Substitutions in a nanobody against phosphoribosylglycinamide formyltransferase 1

The binder covered an exposed strand and neighboring helices of phosphoribosylglycinamide formyltransferase 1 from a Bdellovibrionales bacterium, a largely hydrophobic patch bordered by charged residues. The target sequence may represent one domain of the enzyme. All structures and binding effects here were model predictions, and experiments might show otherwise.

Target: MKRVLILASGEGTTCEYLLKLVETKALNLQVDSVVVDRVCGAIDVAKKFSVPCAIIQPVKGIDRKYWDQKLLQFLKAAKPDYIILLGFLRQISPSIVQTFPQRIINTHPSLLPAYGGKGMYGLRIHQKVLANKEKTTGITIHYVDENYDSGKIIAQKELAVKSTETPEALERRVKKIEKEFLFETLQKILN

Starting nanobody: EVQLVESGGGLVQPGGSLRLSCAASGFTVSRSDMAWFRQAPGKEREGVSGIFPRLGLTYYADSVKGRFTISSDNAKNTVYLQMNSLRPEDTAVYYCARSEYYTGGELDPSLYQYWGKGTLVTVSS

Numbering ran sequentially along each chain. Substitutions were all in the binder, and each mutant was compared with the baseline, the best design up to that point.

At the start, the binder's CDR3 ran along the target strand. Its Tyr102 made backbone hydrogen bonds with target Cys53 and Ile55, its Tyr101 lay against the same residues, and its Glu100 and Glu106 formed salt bridges with target Lys47 and Lys70, respectively. In CDR2, binder Leu55 and Leu57 covered the target helix bearing Phe74 and Ala77, while binder Arg54 hydrogen-bonded to target Ser33.

Arg31→Asn/Tyr112→Phe was predicted to be an improvement and became the baseline. Neither position, in CDR1 and CDR3 respectively, held a steady target contact before or after. Binder Leu57 gained contact with target Phe74, while binder Glu106 lost its salt bridge to target Lys70. These changes offered no clear explanation for the gain.

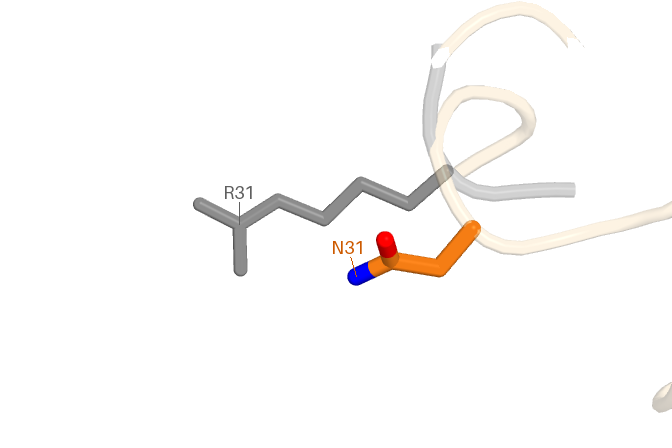
Arg31→Asn, with no target residue near enough to draw; close-ups show old side chains in gray, new ones in orange and target residues in blue. The close-ups each come from a single predicted structure, whose polar contacts are dashed; only those that persist from model to model count as bonds in the text.

As a result of Leu57→Ala/Gly104→His/Glu106→Asp, much predicted affinity was lost, and the complex could not be modelled reliably. In the baseline, binder Leu57 had covered target Gln73, Phe74 and Ala77, Gly104 had bonded backbone to backbone with target Ile55, and Glu106 had hydrogen-bonded to target Tyr66. Lost hydrophobic cover, crowding at the glycine or the shorter acid could each have contributed.

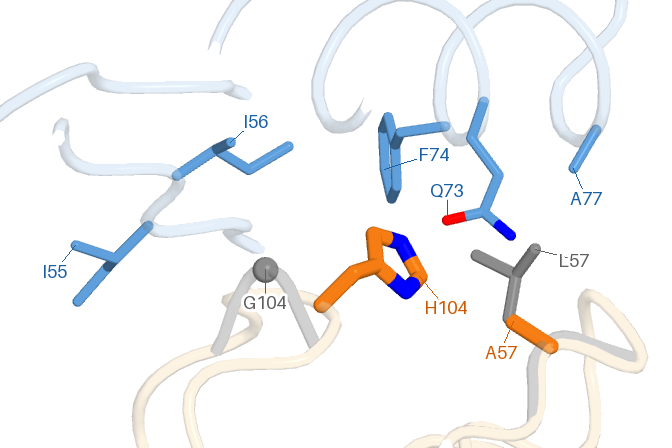
Gly104→His and Leu57→Ala laid onto the baseline pose, with target Ile55, Ile56, Gln73, Phe74 and Ala77.

On a quick pass, Leu55→Met/Thr103→Ser seemed binding-neutral in the model, and the baseline stood. The methionine kept leucine's contacts with target Phe74 and Ala78 but exchanged Ala77 for Asp32, and binder Phe52 also reached target Phe74. Serine, like threonine, only grazed target Ile55. The helix apparently accepted another flexible hydrophobic side chain.

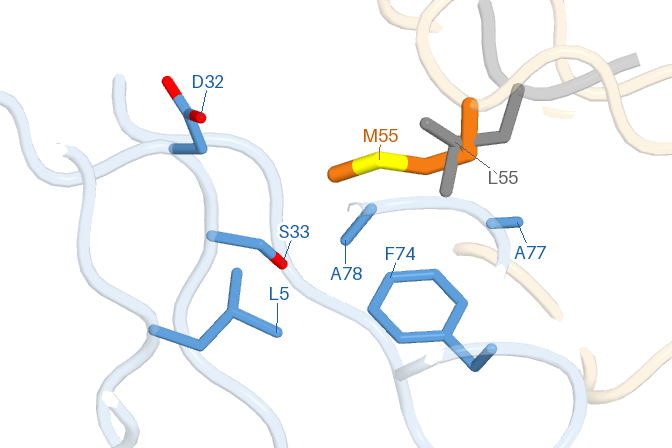
Leu55→Met with target Asp32, Ser33, Phe74, Ala77 and Ala78.

The predicted effect of Tyr101→Phe/Thr103→Lys on affinity was detrimental. Phenylalanine retained tyrosine's contacts with target Ile43, Cys53 and Ile55, and the lysine leaned on target Ile55. Contacts were gained elsewhere, including a salt bridge from binder Arg54 to target Asp32, but binder Leu55 lost target Ala77 and binder Leu57 lost target Gln73. That looser hold on the helix may have outweighed the gains.

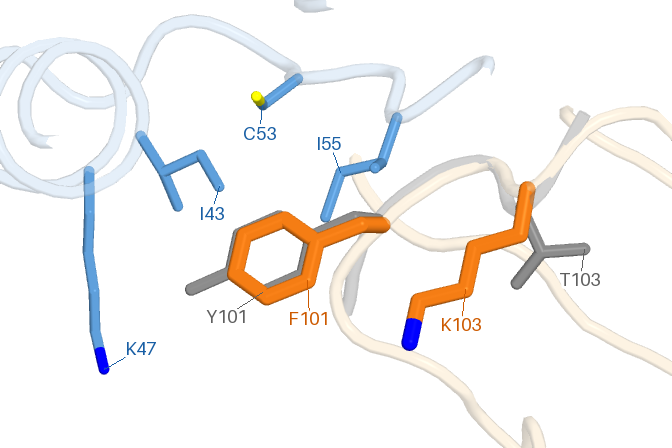
Tyr101→Phe and Thr103→Lys with target Ile43, Lys47, Cys53 and Ile55.

With Tyr101→Ser/Tyr102→Leu, the complex was expected to form far less readily, and no dependable binding geometry emerged. Binder Tyr101 had covered target Ile43, Cys53 and Ile55, while Tyr102 had paired with the strand and rested on target Ala54, Ile56 and Phe74. Removing both rings probably stripped away much of the buried surface.

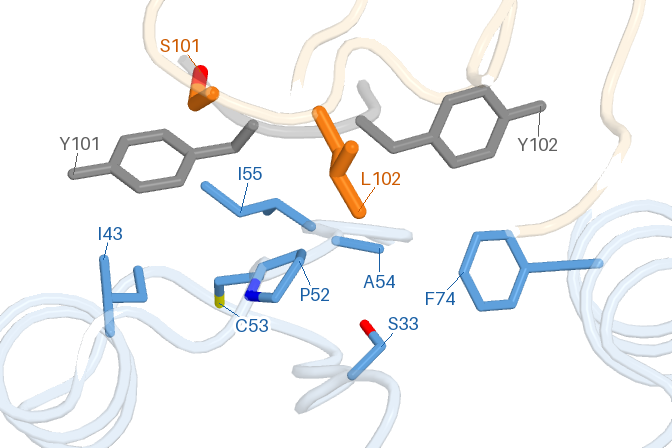
Tyr101→Ser and Tyr102→Leu with target Ile43, Cys53, Ala54, Ile55 and Phe74.

Arg54→Tyr/Thr103→Ile was likely a large setback in predicted binding, leaving the binder's placement uncertain. Binder Arg54 had hydrogen-bonded to target Ser33 and the Asp32 backbone while lying against target Pro52, whereas Thr103 had hardly engaged the target. Tyrosine lacks arginine's charge and flexible reach, which made it the likelier cause, though it was not tested alone.

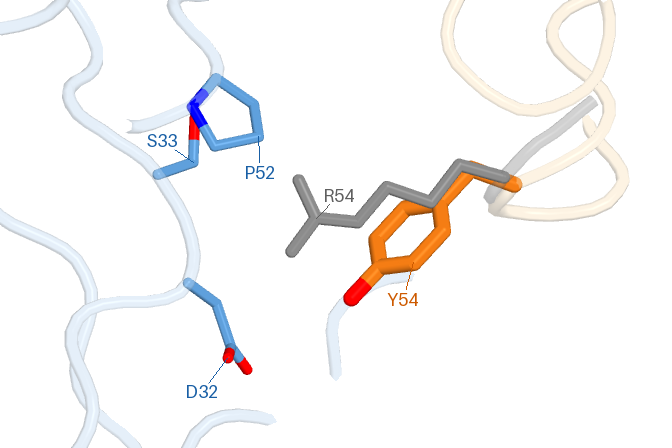
Arg54→Tyr with target Asp32, Ser33 and Pro52.

After Glu106→Tyr/Leu111→Tyr, predicted affinity was neither gained nor lost to any clear degree, so the baseline was kept. Binder Tyr106 traded glutamate's hydrogen bond to target Tyr66 for one to the target Gln57 backbone, and spread over target Gln57, Val59, Tyr66 and Lys70. Position 111 still only brushed target Gln57, and binder Leu57 lost target Phe74. Broader contact at this edge brought no net benefit.

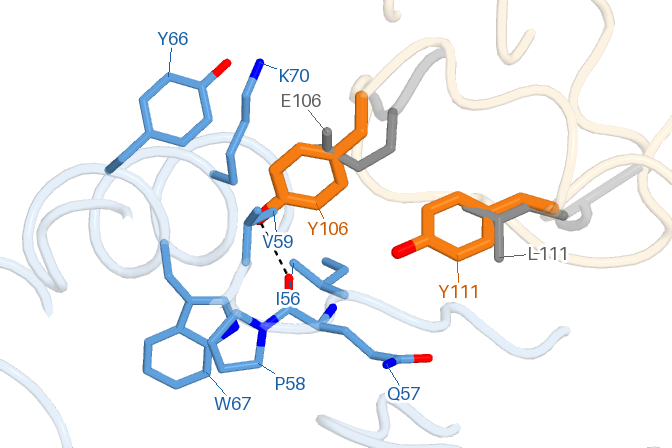
Glu106→Tyr and Leu111→Tyr with target Gln57, Val59, Tyr66 and Lys70.

A first look at Tyr102→Thr/Thr103→Leu suggested severe harm to modelled binding. Threonine at 102 kept the backbone pairing and touched target Ala54 and Phe74, but no longer reached Ile56. Binder Leu103 settled against target Ile55. The binder shifted, and its CDR2 leucines lost target Gln73, Ala77 and Ala78. Backbone pairing seemed insufficient to hold the pose without the tyrosine side chain.

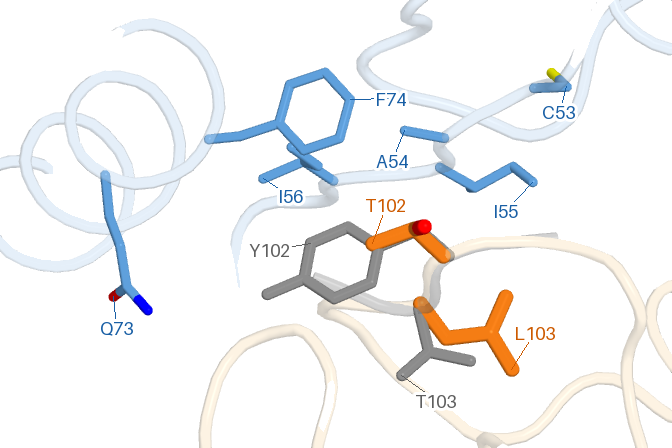
Tyr102→Thr and Thr103→Leu with target Cys53, Ala54, Ile55, Ile56 and Phe74.

The computed effect of Leu55→Arg/Tyr102→Phe/Leu111→Asp on affinity was strongly detrimental, with no trustworthy model of the complex. Arginine put a charge where leucine had covered target Phe74, Ala77 and Ala78, a plausibly costly mismatch. The loss of the Tyr102 hydroxyl, or a new acid at the marginal position 111, could not be excluded.

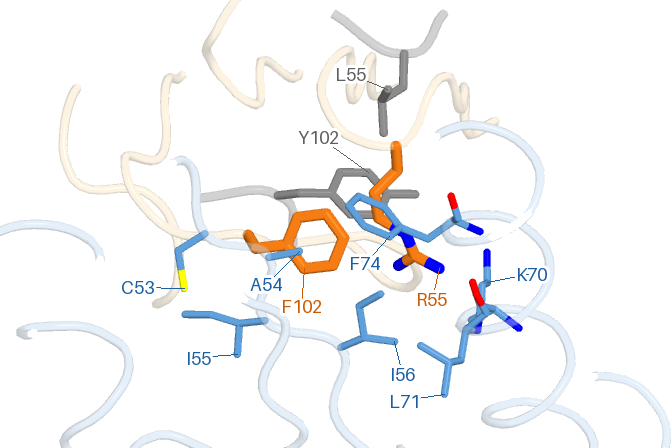
Tyr102→Phe and Leu55→Arg laid onto the baseline pose, with target Cys53, Ala54, Ile55, Ile56 and Phe74.

Once the binder carried Glu100→Arg/Tyr102→Trp, its complex was predicted to form much less readily. Tryptophan preserved tyrosine's backbone bonds and side-chain partners, although binder Leu57 lost target Phe74. Arginine replaced the salt bridge to target Lys47 with a positive charge beside that lysine. Repulsion was the most direct explanation, but the larger ring may also have cost something.

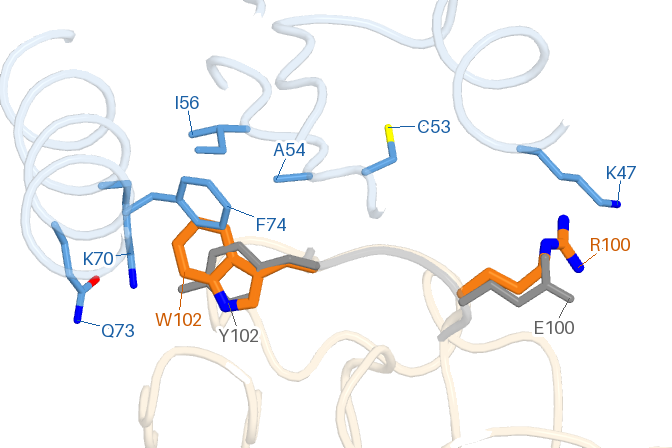
Glu100→Arg and Tyr102→Trp with target Lys47, Cys53, Ala54, Ile56 and Phe74.

Leu57→Ala/Leu111→Met was predicted to be a major setback, and the binder could not be placed with confidence. Binder Leu111 had only skimmed target Gln57 and had tolerated tyrosine earlier. Suspicion therefore fell on the alanine, shared with an earlier unfavorable mutant and probably too short to cover target Gln73, Phe74 and Ala77.

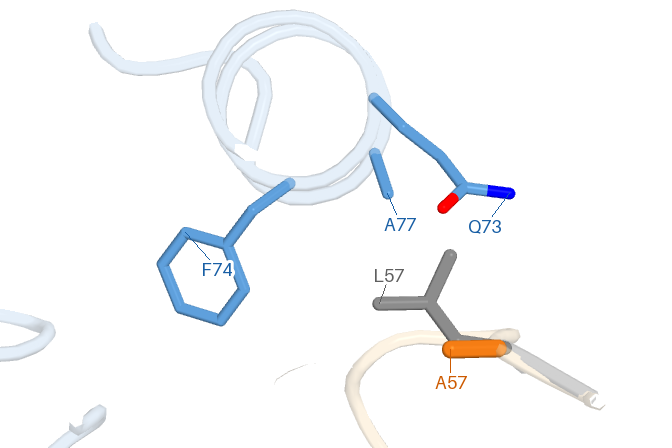
Leu57→Ala laid onto the baseline pose, with target Gln73, Phe74 and Ala77.

Through Leu55→Ile/Leu111→Asn, predicted affinity was gained, and this mutant became the baseline. Isoleucine kept leucine's contacts with target Phe74, Ala77 and Ala78, while asparagine gave up the faint contact with target Gln57. Binder Phe52 now met target Pro52 and Phe74, and binder Asn31 met target Pro52, though binder Leu57 lost target Gln73. CDR2 may have seated better, but neither substitution could be credited alone.

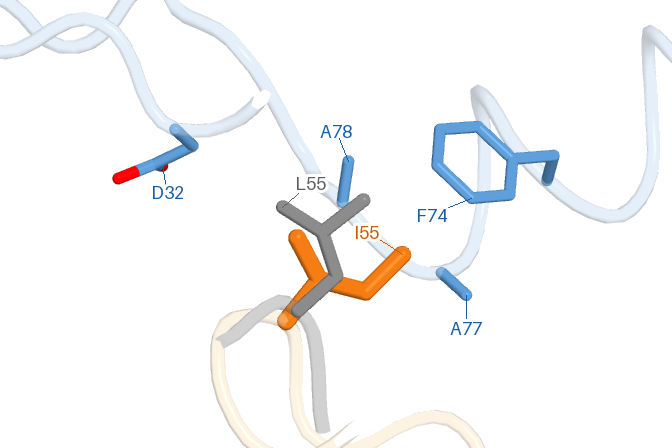
Leu55→Ile with target Asp32, Phe74, Ala77 and Ala78, the old binder laid onto the new pose.

On inspection, Phe52→Tyr/Tyr101→Arg seemed to hurt predicted binding. Binder Tyr52 kept target Phe74 but lost target Pro52, and Arg101 kept target Cys53 and Ile55 but lost Ile43. Among other rearrangements, the binder Gly104 backbone switched from target Lys70 to target Ile55. Both replacements were more polar, and the reduced hydrophobic cover probably mattered.

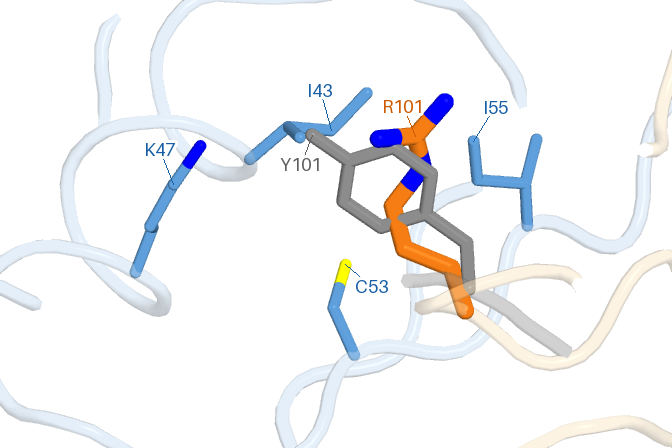
Tyr101→Arg with target Ile43, Lys47, Cys53 and Ile55.

The expected effect of Arg54→Met/Gly104→Tyr on affinity was highly detrimental. Binder Arg54 had rested on target Asp32 and Pro52, and the Gly104 backbone had hydrogen-bonded to target Lys70. Neither replacement held a steady contact. The binder moved, its Ile55 leaving target Ala77 and its Glu106 leaving target Tyr66 and Lys70. Losing arginine's polar tip, adding bulk at the glycine, or both may have displaced it.

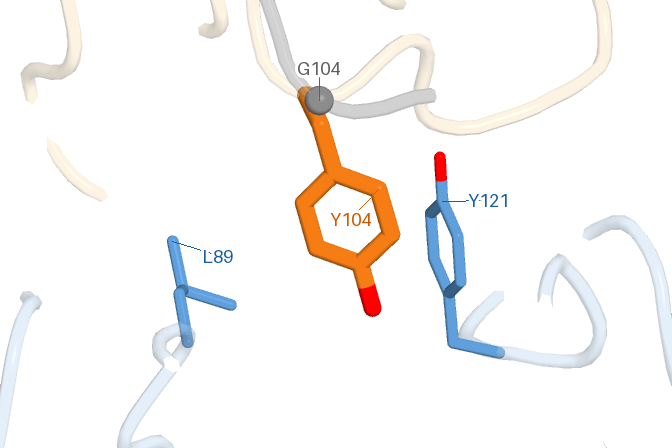
Gly104→Tyr with target Leu89 and Tyr121, the old binder laid onto the new pose.

With Val29→Ile/Thr103→Leu/Gln113→Asp, the complex was predicted to form more readily, and the mutant became the baseline. Binder Leu103 lay against target Ile55, which threonine had only grazed, while positions 29 and 113 still made no steady contact. Binder Glu100 fitted more closely against target Lys47, and binder Asn31 left target Pro52. The added hydrophobic contact was a plausible but unisolated cause. The result also pointed to Tyr102→Thr as the problem in the earlier Leu103 mutant.

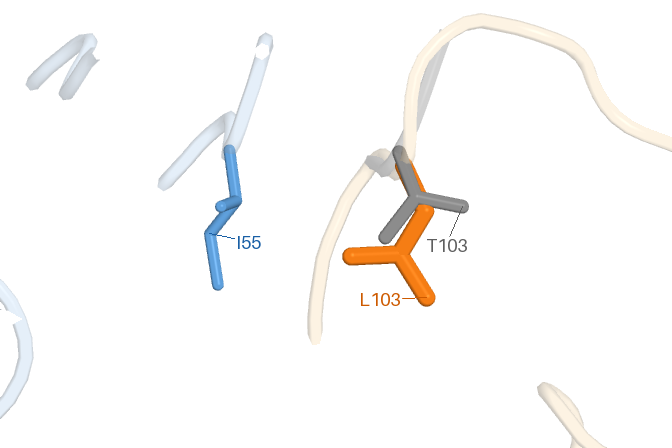
Thr103→Leu with target Ile55.

Phe52→Trp/Tyr101→Ile was likely a severe setback for modelled binding. Binder Trp52 kept target Pro52 but lost Phe74, and Ile101 touched only target Ile55, giving up Ile43 and Cys53. Binder Arg54 also lost its hydrogen bond to the target Val31 backbone, and Glu100 its close packing on target Lys47. Shape and reach apparently mattered here as well as hydrophobicity.

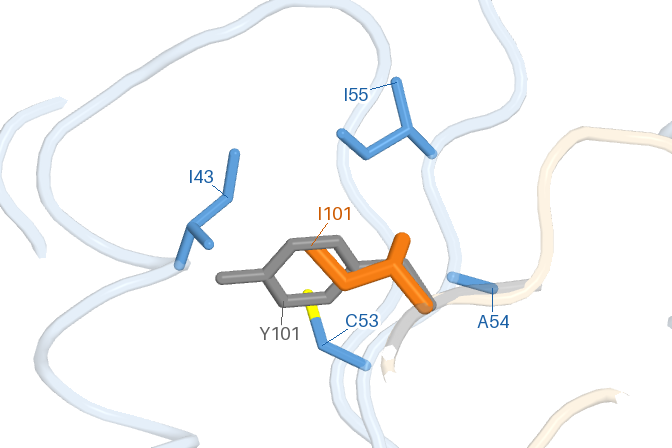
Tyr101→Ile with target Ile43, Cys53, Ala54 and Ile55.

The best design carried Val29→Ile/Arg31→Asn/Leu55→Ile/Thr103→Leu/Leu111→Asn/Tyr112→Phe/Gln113→Asp. It was predicted to bind far better than the starting nanobody, with a confidently modelled interface.

Final nanobody: EVQLVESGGGLVQPGGSLRLSCAASGFTISNSDMAWFRQAPGKEREGVSGIFPRIGLTYYADSVKGRFTISSDNAKNTVYLQMNSLRPEDTAVYYCARSEYYLGGELDPSNFDYWGKGTLVTVSS

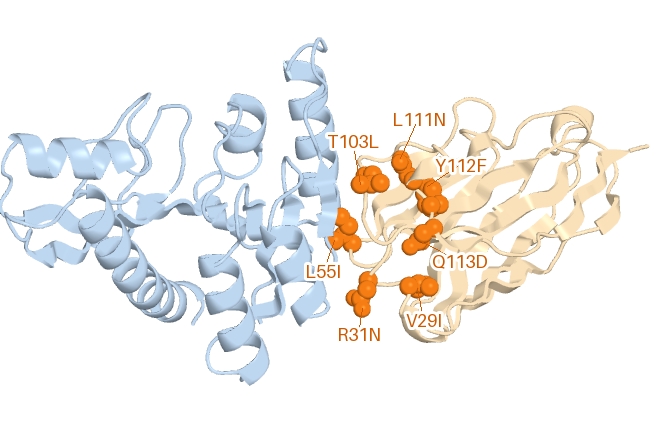
The final complex, with the target in pale blue, the binder in pale orange and side chains that differ from the start as orange spheres.

Along the target strand, the predictions favored tyrosines at binder positions 101 and 102, the first covering target Ile43, Cys53 and Ile55, the second pairing with the backbone and reaching target Ala54, Ile56 and Phe74. Every mutant that replaced either fared worse, although always alongside other substitutions. Leucine at binder 103 suited target Ile55, and glycine at 104 offered its backbone to target Lys70.

Over the helix around target Phe74, the predictions favored hydrophobic CDR2 side chains: phenylalanine at 52, isoleucine at 55 (with leucine or methionine tolerated) and leucine at 57. At the rim they favored binder Arg54 beside target Asp32 and Pro52, and binder Glu100 opposite target Lys47. Binder 106 accepted glutamate or tyrosine near target Lys70, and 111 needed no contact. The changes to avoid, on these predictions, were a positive charge at binder 55 or 100, a shortened side chain at 57, bulk at 104, and loss of Arg54 or either central tyrosine.